Substitutions in a nanobody against a Hippea DUF507 protein

The target was a DUF507 family protein from Hippea, or possibly one domain of it.

Target sequence: MALNKREIELLADKIAVNLLKDGNIRLLKDISLLKGIAKDVLEEDADKEKEIDAKTKELLRKFSSEIEKEGADSSKLFIMTKKKVAKKEGFLL

Starting nanobody, numbered sequentially along the chain: DVQLVESGGGLVQPGGSLRLSCAASGRFRGKLIMGWFRQAPGKEREFVVAINPDGGTRDAVSLEGRFTISRDNAKNTVYLQINSLRPEDTAVYYCASHVPIVQVDMDDEDDVDYWGQGTLVTVSS

Predicted complex (target, then binder):
């Protein structure tokens, strides 16, 4: 499942603080810029995953008209299909 | 769920022929892309052939047409005819299937939804 806004902000804060603690990054500007960059990357990733979820649901909806009987766990079929959609889109799950 | 059961493996002489079978049971009967992969000792599993529900087929170019797939929809079974067997054809042959919700060629093992347990084909050298 894609991260929500609160989860993204918390993770971006942790990433920024840990990168500075490791001493591998020196800031030309304050830590707010690093946190903003991390947040933007995480938001883009979450938005792409939401697009993949939507495409996966639409494909399953179209396919369900061809299924003779549904009795198996539909979440397993969603996960299987989502992995293939993500692979086709170049998105790492 | 889909279950795949292979049969027909064994020891054969070079230049001989062998026919493998794979019976599919469970959901999506008649709607699966079916095919075969193989894994030789010490090598990665590789694509061999596949057949669509409508009968269209695709094979690996490197196999030079020696591998032919066919389908019996009434029995929900696919067959792999292997001709002119060579020692390099020695491998475990896996039946594979894909539910065509996403359009793929099933020439990559990541495209496979269900695997059989495999059947060993040994070509004496």
């Amino acid at each position: 499942m894609a991260l929500n806004k609160r989860e993204i902000e918390l993770l971006a804060d942790k990433i920024a603080v840990n990168l500075l603690k490791d001493g591998n990054i020196r800031l030309l500007k304050d830590i707010s810029l690093l946190k903003g960059i991390a947040k933007d990357v995480l938001e883009e990733d979450a938005d792409k995953e939401k697009e993949i979820d939507a495409k996966t649901k639409e494909l399953l909806r179209k396919f369900s008209s061809e299924i003779e009987k549904e009795g198996a766990d539909s979440s397993k079929l969603f996960i299987m299909t989502k992995k293939k959609v993500a692979k086709k889109e170049g998105f790492l799950l | 769920d889909v279950q795949l059961v292979e049969s027909g493996g064994g020891l054969v002489q070079p230049g001989g022929s062998l026919r493998l079978s794979c019976a599919a049971s469970g959901r999506f009967r008649g709607k699966l892309i079916m095919g075969w992969f193989r894994q030789a000792p010490g090598k990665e599993r590789e694509f061999v052939v596949a057949i669509n529900p409508d009968g269209g087929t695709r094979d690996a170019v490197s196999l030079e047409g020696r591998f032919t797939i066919s389908r019996d929809n009434a029995k929900n079974t696919v067959y792999l005819q292997i001709n002119s067997l060579r020692p390099e054809d020695t491998a475990v042959y896996y039946c594979a299937s894909h539910v065509p919700i996403v359009q793929v060629d099933m020439d990559d093992e990541d495209d496979v939804d269900y695997w059989g347990q495999g059947t060993l084909v040994t070509v004496s050298s």

Every structure and binding outcome here came from prediction, and none from measurement.

1. The predicted outcome of I101W with D113Q was a loss of binding. Both positions lie in the binder's CDR3. I101 had rested against a hydrophobic, helical patch of the target formed by L59, L60, F63, L77 and T81, while D113 had touched target M80 and formed a salt bridge with target K84. The mutant could not be placed reliably. Tryptophan may have been too bulky, and glutamine gave up the charge, but the two effects could not be separated.

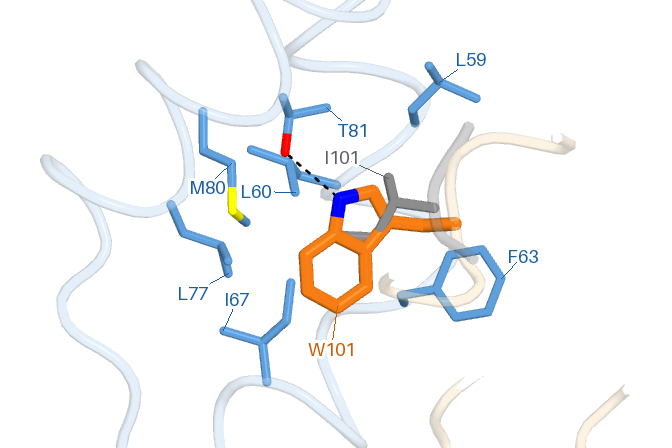
I101W near target L59, L60, F63, L77 and T81, with the old side chain gray, the new one orange and target residues blue. Throughout, dashed lines are the polar contacts of just the one model drawn; some don't hold up in repeat predictions, and the text doesn't count them.

2. Against the target, V99L with D110E made for a better predicted binder. These CDR3 residues kept their partners, with L99 against target F63 and E110 against target K87. Each side chain gained a carbon without changing character, which may have eased its reach, though the contacts did not reveal which mattered. This mutant became the running best.

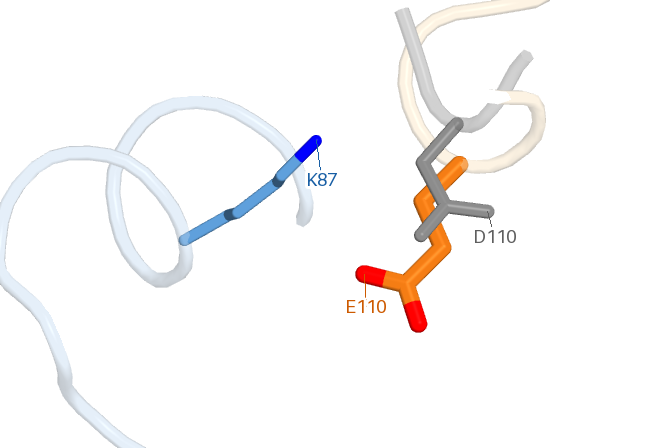
D110E beside target K87.

3. With H98Y and I101V in CDR3, binding would probably have been compromised. H98 had lain against target K84 and hydrogen-bonded to it, and I101 had covered target L59, L60, F63 and T81. No dependable binding mode emerged. Valine could have underfilled the hydrophobic patch, or the larger tyrosine could have fitted poorly near the lysine.

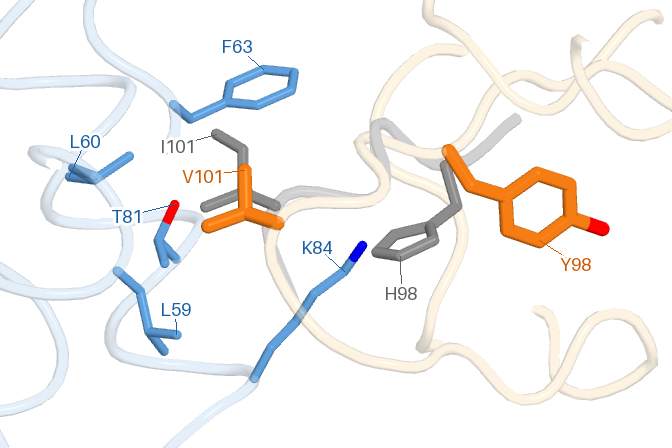
I101V and H98Y with target L59, L60, F63, T81 and K84.

4. The I101T mutant's affinity was estimated to be lower than that of the running best. Its position on the target became uncertain, and this time a single substitution was responsible. Threonine is branched like isoleucine, but it is shorter and would bring a hydroxyl toward the target's leucines and F63. I would infer that this site needed a well-fitted nonpolar side chain.

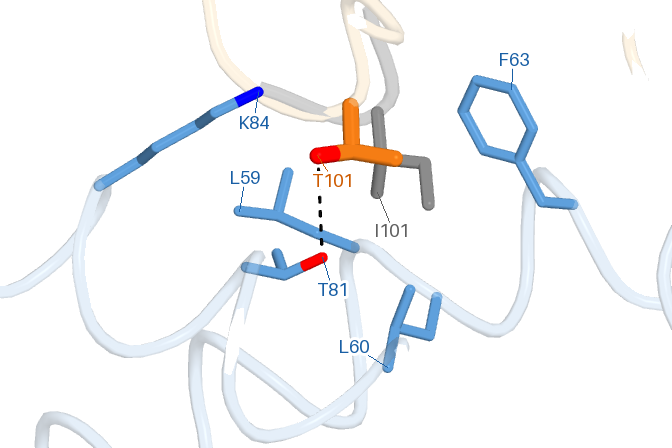
I101T near target L59, L60, F63 and T81.

5. Mutant K31Y with L99K, assessed against the target, showed a large loss in predicted affinity. K31 in CDR1 had touched target E66, and L99 had leaned on target F63. The model found no convincing arrangement for the new complex. A charge beside the hydrophobic patch could have been costly, as could removing a lysine next to a glutamate, and neither was tested alone.

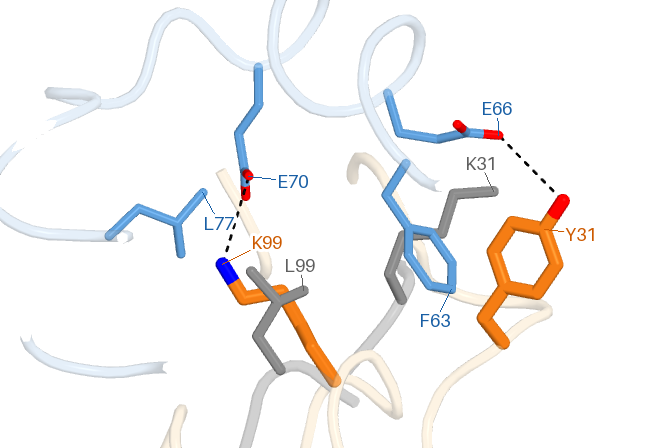
L99K and K31Y with target F63, E66, E70 and L77.

6. The computed outcome of L99V with D108Q was a loss of binding. The first shortened the side chain against target F63, and the second removed the charge by which CDR3's D108 had paired with target K87. The docking became unreliable. Since the starting design had docked with valine at 99, I would suspect the lost salt bridge, although this mutant did not isolate it.

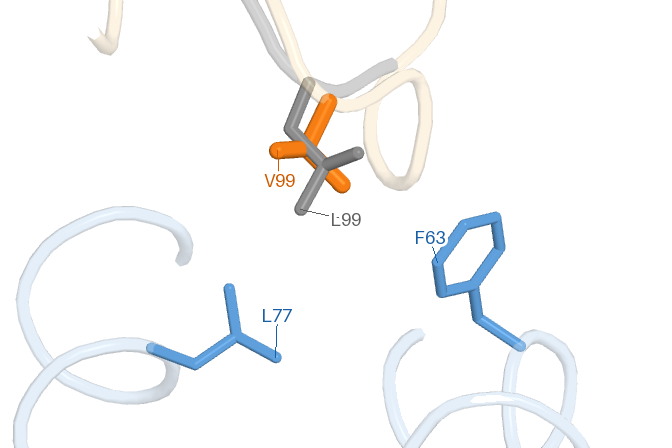
L99V near target F63 and L77.

7. R27L with F28Y, both in CDR1, made for an essentially unchanged binder in the prediction. R27 had hydrogen-bonded to the backbone of target G71, in a loop, whereas L27 lay against target E70 and A72. Y28 kept the phenylalanine's contacts with target E70, A72 and L77 and added a backbone hydrogen bond to E70, but lost F63, E66 and I67. Binder I101 also lost touch with target T81. The gains and losses apparently cancelled, and the running best stood.

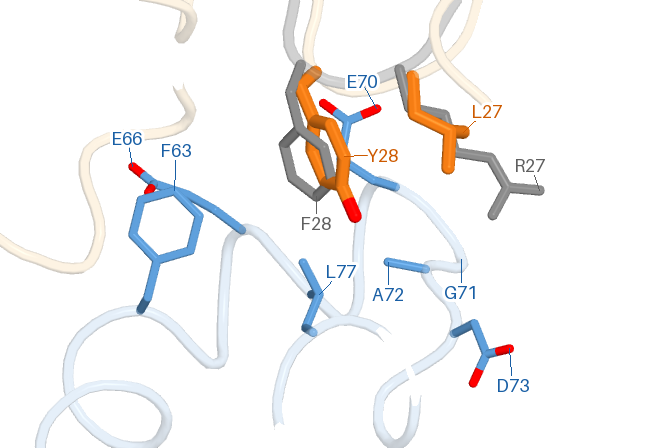
F28Y and R27L with target F63, E66, E70, G71, A72 and L77.

8. With I101F and Y114R, binding would probably have been severely compromised. I101 had sat on the hydrophobic patch, and Y114, at the end of CDR3, against target M80. No trustworthy complex was obtained. A rigid ring may not have suited the space that isoleucine filled, and arginine would have brought a positive charge to a face already rich in lysines. Either could have accounted for the loss.

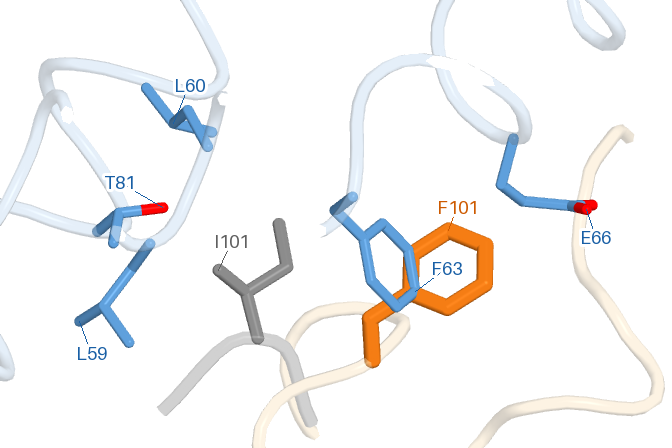
I101F, laid onto the earlier design's pose, near target L59, L60, F63 and T81.

9. The D113R mutant's affinity was estimated to be far lower than that of the running best. The aspartate had touched target M80 and paired with target K84, and with arginine there the binder had no well-defined placement. Reversing the charge presumably turned attraction to K84 into repulsion, with added bulk as a possible further cost.

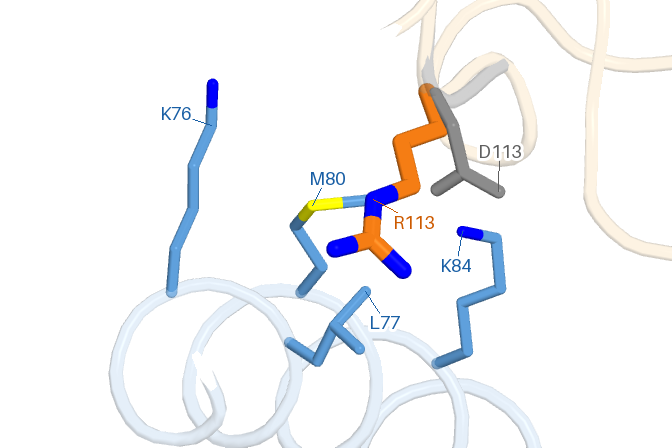
D113R, laid onto the earlier design's pose, near target K76, L77, M80 and K84.

10. Mutant D111Y showed a large gain in predicted affinity. This CDR3 aspartate had made a backbone hydrogen bond to target K84 and a salt bridge with target K87. Tyrosine kept the hydrogen bond and traded the salt bridge for packing against both lysines, whose long hydrocarbon stems can make a good surface for an aromatic ring. Elsewhere, binder P100 gained contact with target F63, while binder H98 lost K84 and I101 lost T81. The new packing seemed to outweigh those losses, and this became the running best.

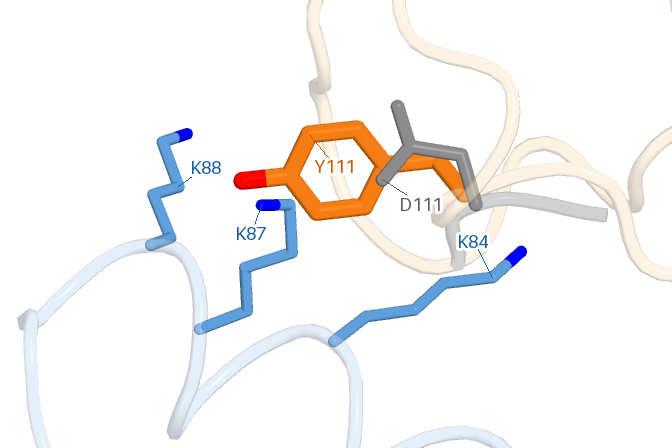
D111Y with target K84, K87 and K88.

11. The predicted outcome of R27K with K31I was a gain in binding. K27 retained the arginine's packing against target E70 and A72 and its hydrogen bond to the G71 backbone, but not the bond to the E70 backbone. I31 gave up a salt bridge with target E66, stayed in contact with that residue and also reached target F63. Extra hydrophobic cover for F63 was a plausible explanation, though the pair was only tested together. Both were carried forward into the running best.

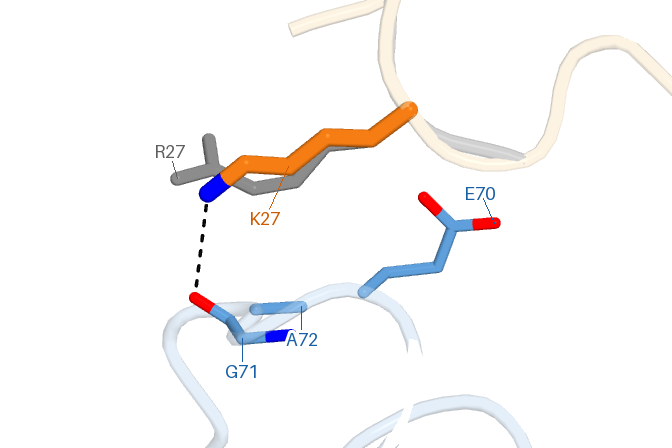
R27K beside target E70, G71 and A72.

12. Against the target, V104Q made for a far worse predicted binder. This CDR3 valine had only grazed target K84 and K88, and glutamine made no consistent contact. At a distance, binder K27 lost its packing against target E70 and A72, while binder F28 gained a backbone hydrogen bond to E70. The local contacts did not explain so large a loss; valine may have helped to hold CDR3 in shape.

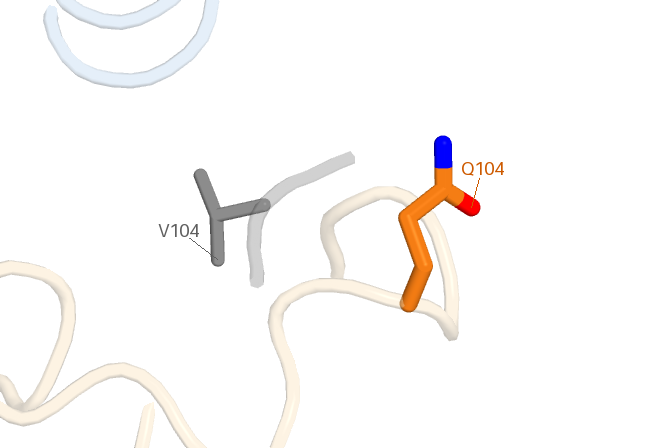
V104Q, with the old binder laid onto the new pose and no target residue close enough to draw.

13. With K27Q and E110R, binding would probably have been weakened. Q27 still touched target A72, but lost the packing against E70 and hydrogen-bonded to the backbone of E70 in place of G71. E110 had by now formed a salt bridge with target K87, whereas R110 scarcely reached it, and binder D108 lost its own bridge to K87. New contacts from binder F28 to target E70 and binder V104 to target K84 did not compensate. Disrupted charge pairing at K87 seemed the likelier cause, though it was not isolated.

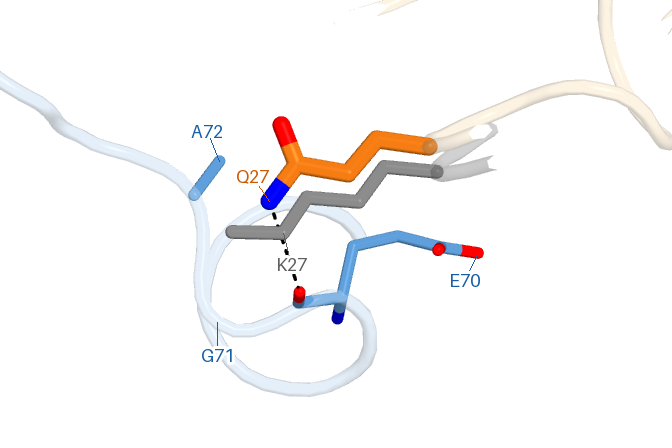
K27Q beside target E70, G71 and A72.

14. The affinity of the K27R and G56R mutant was estimated to be close to that of the running best. Arginine at 27 kept the lysine's contacts and restored the hydrogen bond to the target's E70 backbone. Position 56, in CDR2, had no lasting contact with the target before or after. Lysine and arginine thus looked roughly interchangeable at 27, hinting that K31I had driven the gain in mutant 11. Neither substitution was kept.

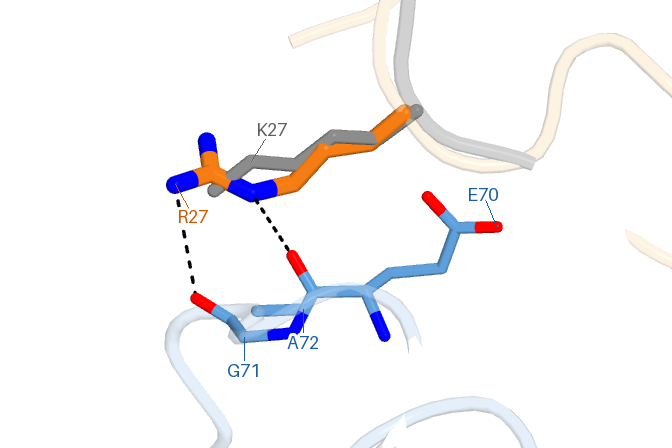
K27R beside target E70, G71 and A72.

15. Mutant D108Y with Y111R showed a large loss in predicted affinity. D108 had paired with target K87. Y111 had lain against target K84, K87 and K88, with backbone hydrogen bonds involving K84 and K88. The mutant could not be docked with any certainty. Together the substitutions removed an acid and put a positive charge among three lysines, which probably worked against the interface.

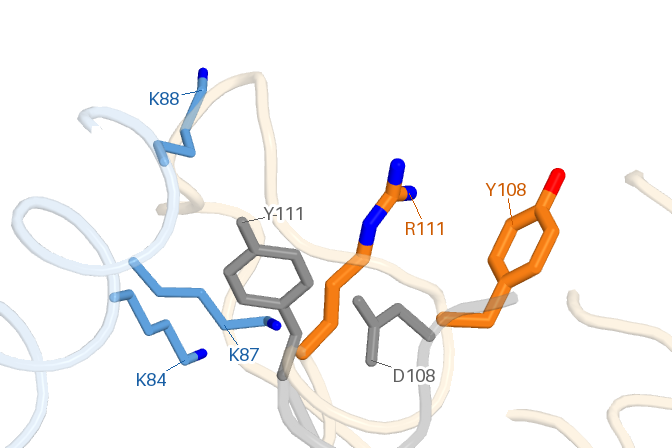
Y111R and D108Y, laid onto the earlier design's pose, near target K84, K87 and K88.

16. The computed outcome of V102Y with D113Q was a large loss of binding. V102 in CDR3 had sat against target K84, the same lysine that D113 paired with, and again no credible placement resulted. Tyrosine may have crowded this spot while glutamine removed the salt bridge. Every mutant that replaced D113 had fared worse, so the tyrosine's share of the loss remained unclear.

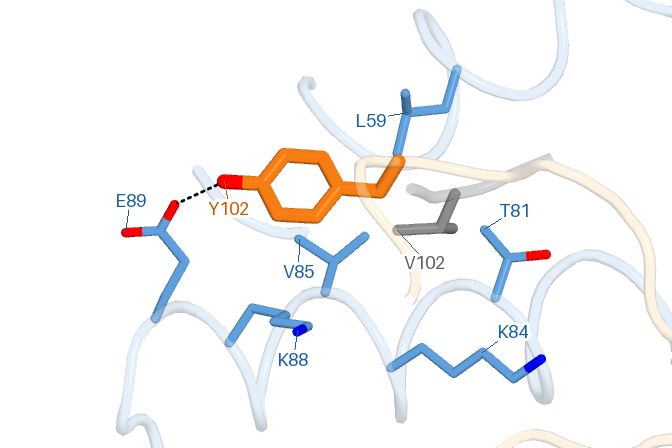
V102Y near target T81, K84, V85 and K88.

The best design overall was mutant 11, carrying R27K, K31I, V99L, D110E and D111Y. It was predicted to bind far better than the starting nanobody, with moderate confidence in the modelled interface.

Final sequence: DVQLVESGGGLVQPGGSLRLSCAASGKFRGILIMGWFRQAPGKEREFVVAINPDGGTRDAVSLEGRFTISRDNAKNTVYLQINSLRPEDTAVYYCASHLPIVQVDMDDEEYVDYWGQGTLVTVSS

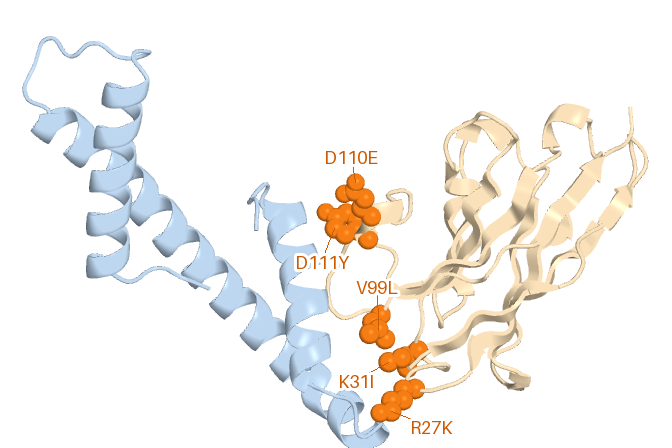
The final complex, with the target pale blue, the binder pale orange and side chains that differ from the start as orange spheres.

The predictions favored a binder that covered the target's hydrophobic patch with closely fitting nonpolar side chains. Binder I101 lay against target L59, L60 and F63, and binder F28, I31 and P100 also met F63. No replacement for I101 fared well, although only threonine was tested alone. Leucine at 99 arrived in a favorable pair, but was not among the final contacts. At the target's E70 to A72 stretch, either lysine or arginine served at binder position 27.

On the lysine-rich helix, the predictions favored acids together with an aromatic ring: binder D113 paired with target K84, binder D108 and E110 paired with K87, and binder Y111 lay along K84, K87 and K88. Binder V102 against K84, Q103 with its backbone hydrogen bond to K88, and Y114 against M80 completed this side. The changes to avoid were positive charges facing these lysines, loss of the acid at 113 and probably 108, a polar or ill-fitting residue at 101, and glutamine in place of V104, despite how little that valine touched the target.